The target is adenine phosphoribosyltransferase from Rothia.

Target sequence: MSVTEPAPMQQIVPDACTTIENYPHEGILFYDVTTLFANAEVFKQCIDELARRFEGTYDVVAGVEARGFLLASALAYATGKGIMTVRKAGKLPRETFREEYSLEYGTAAVEIHCNDFPTGTRVLLLDDILATGGTLVAAAKLVERAQLQVAGIGVLLELDGLGGRTALESYHVESLSAVTE

Starting binder sequence: GRNLRLTVYLGPDSSEEEVEAAVSQAKDWTKKELRELLNRMSKGKLTKKDKAILEKMSKYQLRKVIFEYILKQFQEGPDASISEVINEVKNQ

Computed backbone of the complex, before any changes:
Amino acid sequence: MSVTEPAPMQQIVPDACTTIENYPHEGILFYDVTTLFANAEVFKQCIDELARRFEGTYDVVAGVEARGFLLASALAYATGKGIMTVRKAGKLPRETFREEYSLEYGTAAVEIHCNDFPTGTRVLLLDDILATGGTLVAAAKLVERAQLQVAGIGVLLELDGLGGRTALESYHVESLSAVTE
Amino acid sequence: GRNLRLTVYLGPDSSEEEVEAAVSQAKDWTKKELRELLNRMSKGKLTKKDKAILEKMSKYQLRKVIFEYILKQFQEGPDASISEVINEVKNQ
Repeated sequence: MSVTEPAPMQQIVPDACTTIENYPHEGILFYDVTTLFANAEVFKQCIDELARRFEGTYDVVAGVEARGFLLASALAYATGKGIMTVRKAGKLPRETFREEYSLEYGTAAVEIHCNDFPTGTRVLLLDDILATGGTLVAAAKLVERAQLQVAGIGVLLELDGLGGRTALESYHVESLSAVTE
Repeated sequence: GRNLRLTVYLGPDSSEEEVEAAVSQAKDWTKKELRELLNRMSKGKLTKKDKAILEKMSKYQLRKVIFEYILKQFQEGPDASISEVINEVKNQ
């Protein structure tokens, strides 16, 4: 790689995250994505790359609570688009569509407002990490129940081997980087 | 051998789903590997009673102990009790 070429996103994203060994316990390697958010150059590069990969495909950007809001707000501002918020159940004040989903050790639910967007609006869903895909599958179902279209799903980092990409196989998924194991 | 480690991607507001995602990276680990990780997570301070209970657990139960202990650390800090977690999972 020459000094004049930009580093690929596959390298940029994990390099901007911080690793903390043995947190919260010995034997755990903790990846903290918030140092990426604090890095203005890398954050801009991530947003610009998502904008490029999905150019022309969407009308609205949806962020999944809470870190997805940061990505969706930046992309929506950069492209002149509105924002949909996908929130944990019980936080939205108006009528909602609600989607519950199972976790191995419990359950969770997310919601979106009814009727904020015209039928057929194309929605780009964003989050920072794709792991098992449970939340993003639920968010995609909410968009479809609202009679909208899932234009695609974008994430900063994909954890290979956890089934997230397979869970979302019917959608156009872009990950800026992927980590195996 | 080398340390058994979970690679996790958690933010400052880690959720149960995010901790579950981290723990699911170990779903194909053996019971021995899971118990070894728990020994390391507890800093080698598992009691004989704790170890006897862990020996009888399924892979699912061992992963649940790991999950609950990580989450308890996030909630209670470094003094979180692994023995309490082990007994809670045993009684489910």

The structures and binding effects described here, however plausible, are computed predictions and have not been measured.

The first variant, R5->K + F67->V + Q73->M, leaves predicted binding about the same. Binder M73 still lies against the target's P24 and H25 but cannot make glutamine's hydrogen bond to the P24 backbone. Binder V67 keeps the contact with target Y105, and position 5 shifts from target G27 to L29. The starting binder remains the parent sequence, the one on which new variants are built.

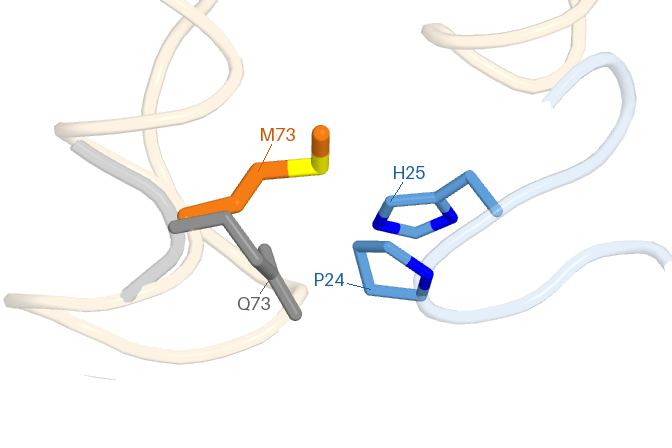
Q73->M beside target P24 and H25, with the old binder laid onto the new pose, the old side chain in gray, the new one in orange and target residues in blue. Only one of the repeated predictions is pictured each time, with dashes for its possible hydrogen bonds; the text follows the consensus of the predictions, so the two can differ.

For E20->W, the predicted effect is neutral. The glutamate, in the binder's first helix, hydrogen bonds to the backbone of target E104 and Y105 but sits near the negative charge of E104. Tryptophan removes that repulsion and still bonds to E104, while giving up contact with target L103. These changes may cancel, and the swap is not kept.

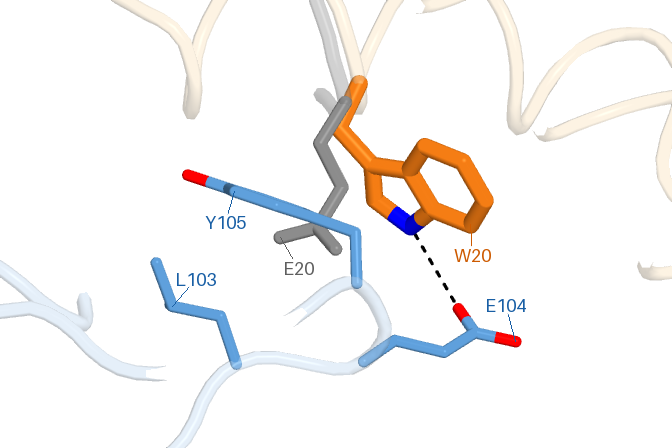
E20->W with target L103, E104 and Y105.

With T7->E + Y60->D + I70->H, predicted binding is weaker. In the parent sequence, T7 rests on target Y31, I70 on target P24 and Y60 on target Y105, with Y60 also bonding to the target's E104 backbone. Charged or polar replacements may suit these ring surfaces poorly, but the variant cannot be placed reliably on the target, so its contacts are unknown. It is set aside.

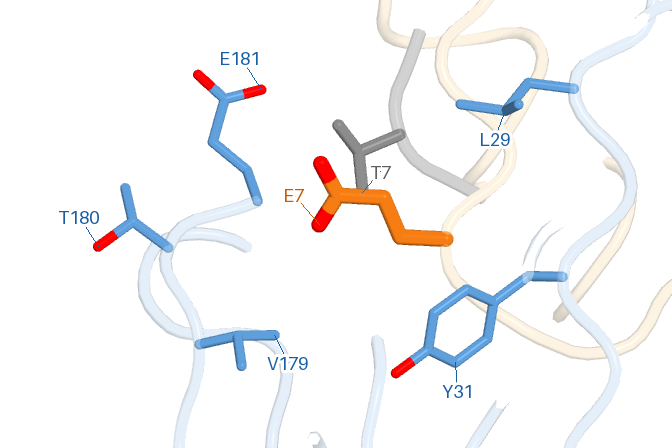
T7->E with target L29, Y31, V179, T180 and E181.

The swap L10->G has a large positive predicted effect. Position 10 lies in the binder's first strand, which pairs with a target strand through backbone hydrogen bonds. Leucine touches target F30 and bonds through its backbone to Y31. Glycine gives up the F30 contact but extends the pairing to target V33, probably because the lack of a side chain lets the backbones draw closer. This variant becomes the parent sequence.

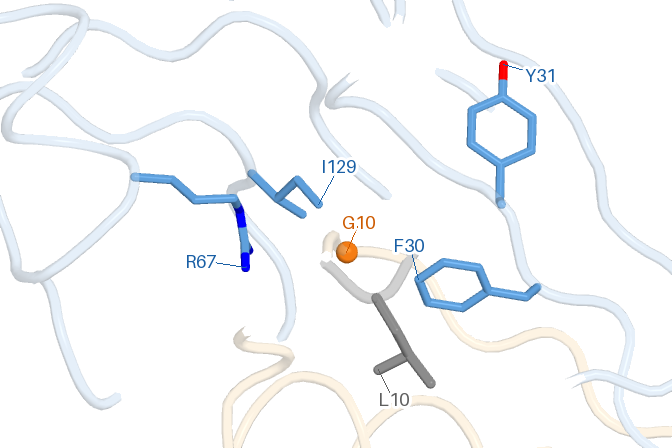
L10->G among target F30, Y31, R67 and I129.

G10->A makes predicted binding weaker. Alanine holds the backbone bond to target Y31 but loses the one to V33. Even a methyl group appears to obstruct the close approach of the two chains, so G10 stays.

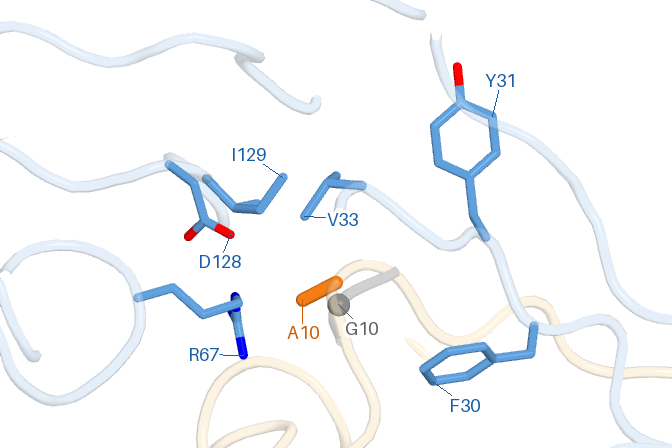
G10->A with target F30, Y31, V33, R67, D128 and I129.

Predicted binding is much weaker for R5->W + L6->S + P12->L. Binder R5 lies along target G27, I28 and L29, whereas W5 makes only a backbone bond to G27. Binder S6 keeps leucine's backbone bond to target L29 but not the one to G27. In the loop after the strand, L12 gains contact with target T34 and R67. Disturbed pairing at the start of the strand may outweigh that gain, though no swap is isolated. The parent sequence stands.

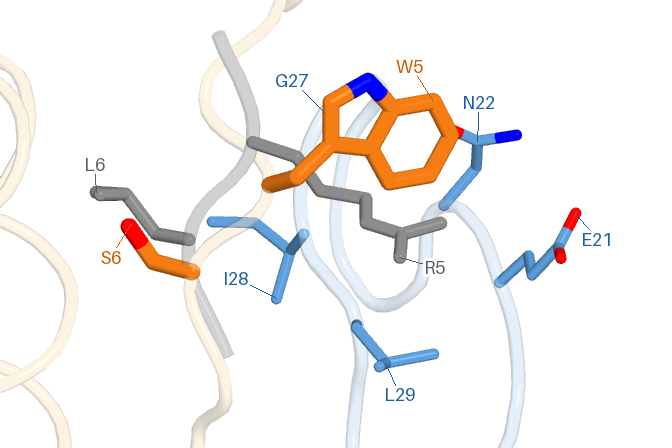
R5->W + L6->S near target E21, N22, G27, I28 and L29.

The variant Y9->E + Y60->V + Y69->F has a strongly negative predicted effect. Binder Y9 covers a largely hydrophobic patch formed by target Y31, L157, L159 and V179, and hydrogen bonds to E181. Glutamate reaches only Y31 and L159 and brings a charge to this surface. Binder V60 loses the bond to the target's E104 backbone and most of the contact with Y105, while F69 settles against target H25. The losses at binder positions 9 and 60 are both plausible causes, and none of the swaps is kept.

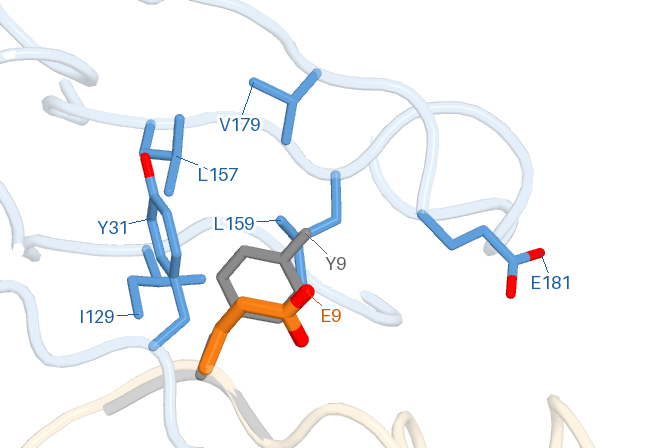
Y9->E with target Y31, I129, L157, L159, V179 and E181.

For A21->L, the predicted effect is negative. Alanine, in the binder's first helix, only grazes target A131 and L162. Leucine makes fuller contact with L162, but binder Y9 loses touch with target L157 and E181, and binder R40 with target G27. The added bulk may nudge the binder out of position, so alanine is retained.

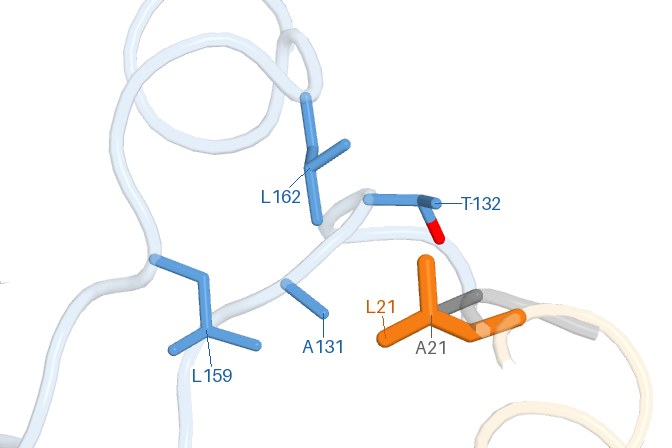
A21->L near target A131, T132, L159 and L162.

With R40->I + K43->S + Q73->G, predicted binding is stronger. All three positions face the target loop from P24 to G27. Binder I40 still touches target E26 without arginine's salt bridge, position 43 remains marginal, and G73 gives up glutamine's packing and its hydrogen bond to target H25. In return, binder M41 meets target H25 and I28, and binder Y69 gains a backbone hydrogen bond to H25. Smaller side chains may let the loop fit more snugly, although the credit cannot be divided. All three swaps enter the parent sequence.

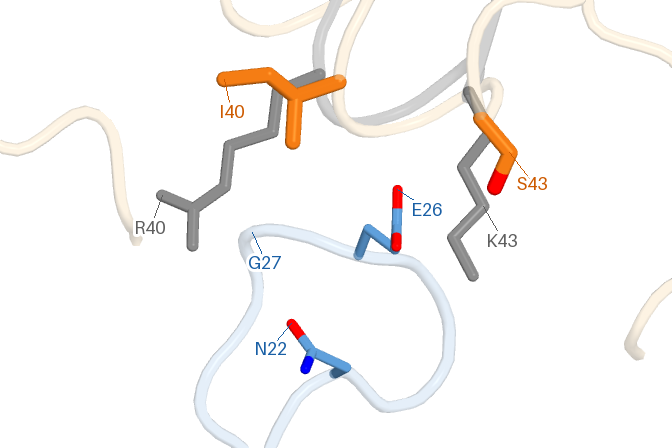
R40->I + K43->S beside target N22, E26 and G27.

The predicted effect of L37->F is positive. Leucine, in the binder's second helix, scarcely reaches target G27, whereas phenylalanine lies against both G27 and I28. A glycine leaves its backbone exposed, and a flat ring is probably well suited to covering it along with the neighboring isoleucine. F37 is carried forward.

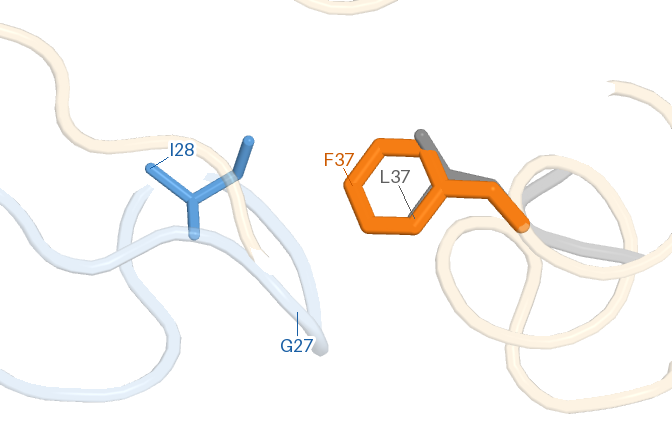
L37->F with target G27 and I28.

G10->V gives weaker predicted binding. Like alanine and leucine at this position, valine bonds to the backbone of target Y31 but not V33. The shared pattern suggests that the site has no room for a side chain when the strands are fully paired. The parent sequence keeps glycine.

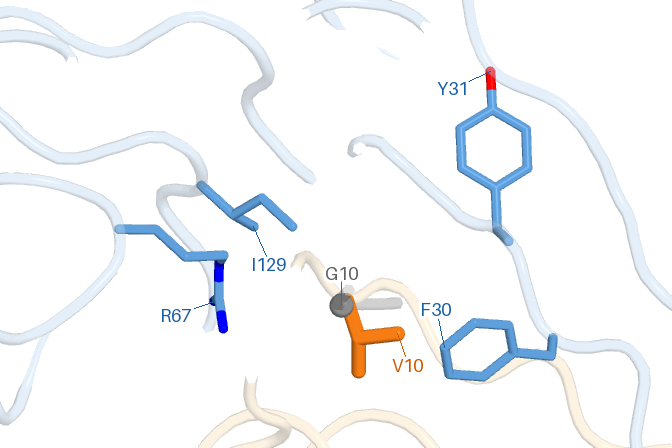
G10->V among target F30, Y31, R67 and I129.

For F37->Y + I40->L + G73->E, predicted binding is much weaker. Binder Y37 hydrogen bonds to the target's G27 backbone but leaves I28, and binder L40 touches target G27 as well as E26. Binder E73 presses against target P24 and H25 and bonds to the histidine, while the backbone bond from binder Y69 to H25 disappears. The new polar contacts seem a poor trade for the earlier fit, and the variant is dropped.

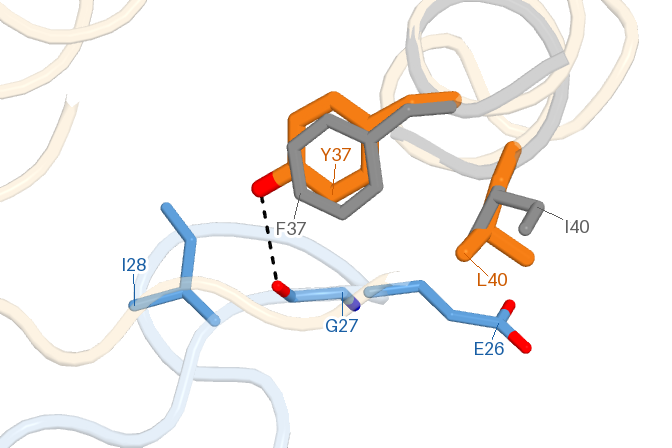
F37->Y + I40->L beside target E26, G27 and I28.

L6->S + E17->I + S43->H has a large negative predicted effect. Binder E17 hydrogen bonds to the target backbone from T132 through T135 and to both threonine side chains. Such a cluster of amides and hydroxyls is a natural site for a carboxylate. Isoleucine makes none of these bonds and instead touches target Y101, L103 and G134. Contacts at binder positions 6 and 43 are unchanged, so E17->I is the likeliest cause, though it is not tested alone. The parent sequence is unchanged.

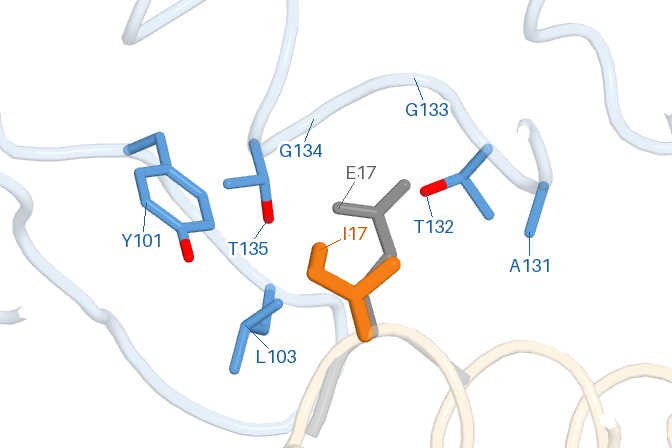
E17->I with target Y101, L103 and A131 through T135.

On the current parent sequence, E20->W makes predicted binding weaker. Tryptophan again bonds to target E104 and lies against Y105, giving up L103. Binder E16 also loses target L103, and binder V23 and Y60 lose target Y105, as if the large ring displaced its neighbors. The swap is rejected, and its earlier neutral result shows that an effect can depend on the rest of the sequence.

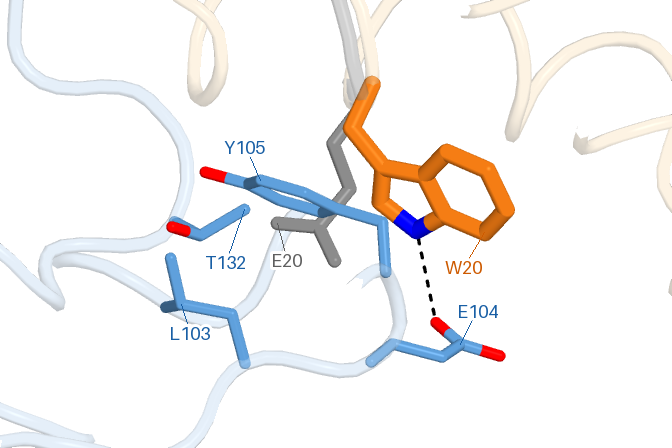
E20->W with target L103, E104, Y105 and T132.

Predicted binding is essentially unchanged by E16->K + E18->D + S43->K. Binder D18 preserves glutamate's salt bridge to target R67. Binder K16 still lies on target L103 and adds a bond to the T107 backbone, while position 43 stays at the fringe near target E26. With the main interactions conserved, the neutral result is reasonable, and the swaps are not adopted.

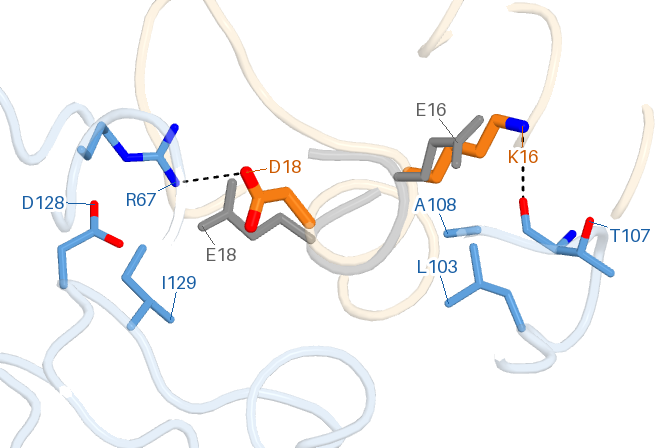
E16->K + E18->D with target R67, L103, T107, A108, D128 and I129.

The swap Y9->F has a negative predicted effect. Both rings contact target Y31, L157, L159 and V179, so the contacts do not explain the difference. Tyrosine bonds to target E181 in some other variants, which hints at a role for its hydroxyl, but that bond is absent from the model of this parent sequence. Y9 stays.

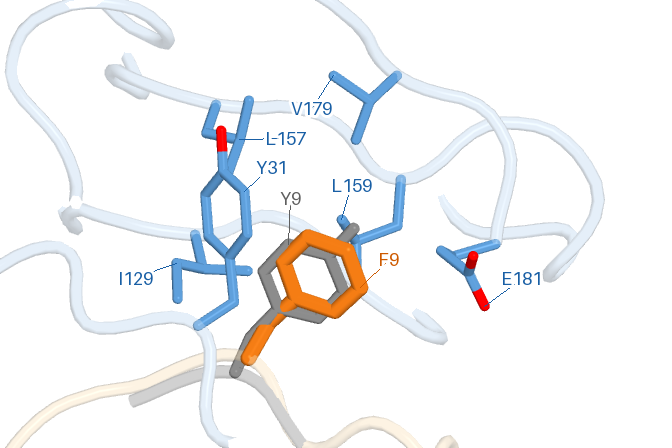
Y9->F with target Y31, I129, L157, L159, V179 and E181.

With V23->F, predicted binding is weaker. Either side chain reaches from the binder's first helix to target Y105, but the variant loses the salt bridge between binder R63 and target E104. The ring may crowd a site that other binder residues already surround, and valine is retained.

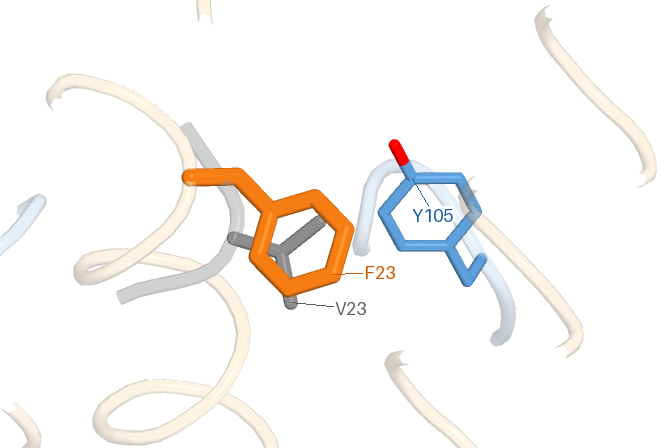
V23->F beside target Y105.

For G73->M, the predicted effect is negative. Methionine, in the binder's fourth helix, adds contact with target P24 and H25. However, binder F37 loses target I28, Y69 loses its backbone bond to target H25, and binder M41 trades its packing on H25 for a backbone bond. The Y69 bond also vanishes in the variant carrying E73, suggesting that in this background a long side chain disturbs how its neighbors meet the loop. Glycine is kept.

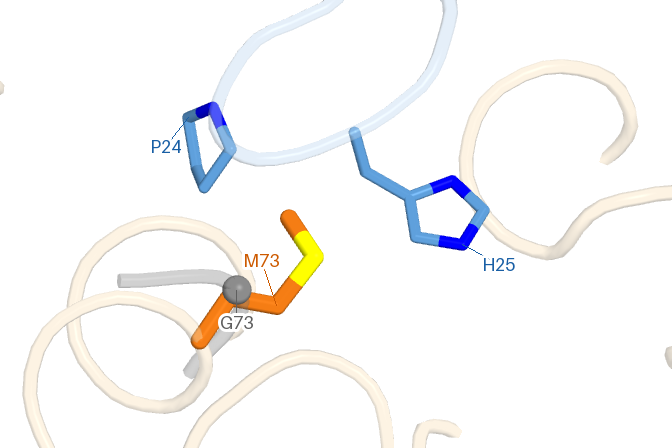
G73->M beside target P24 and H25.

The best design overall carries L10->G + L37->F + R40->I + K43->S + Q73->G. Its interface is modelled with confidence, and its predicted binding is much stronger than that of the starting binder.

Final binder sequence: GRNLRLTVYGGPDSSEEEVEAAVSQAKDWTKKELREFLNIMSSGKLTKKDKAILEKMSKYQLRKVIFEYILKGFQEGPDASISEVINEVKNQ

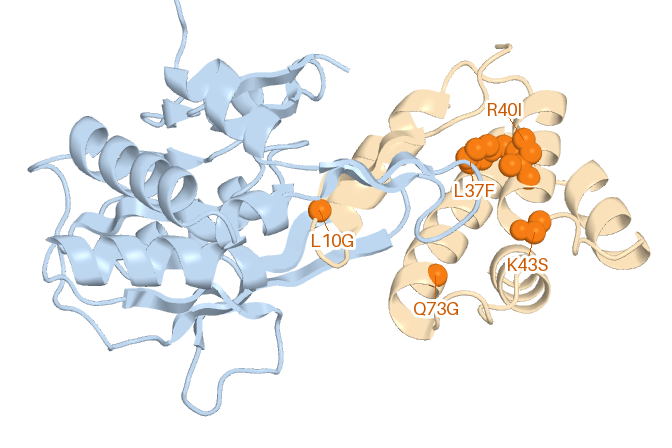
The whole final complex, with the target in pale blue, the binder in pale orange and side chains that differ from the start as orange spheres.

Against this target, the predictions favor a binder strand, positions 6 to 10, that pairs with the target backbone from G27 to V33. It works best with glycine at 10 and with tyrosine at 9 over the hydrophobic patch around target L157 and L159. In the first helix, the favored designs place glutamate at 17 against target T132 through T135 and an acidic residue at 18 opposite target R67. Binder V23, Y60 and R63 help enclose target E104 and Y105. Along target P24 to I28, the predictions prefer phenylalanine at binder position 37 and glycine at 73, with I40 and S43 supported only as part of a group.

The changes to avoid are a side chain at binder position 10, extra bulk at 20, 21, 23 or 73 and, on the evidence of combined swaps, loss of the carboxylate at 17 or the tyrosine at 60. In these models, a larger side chain often gains a contact of its own while its neighbors lose theirs.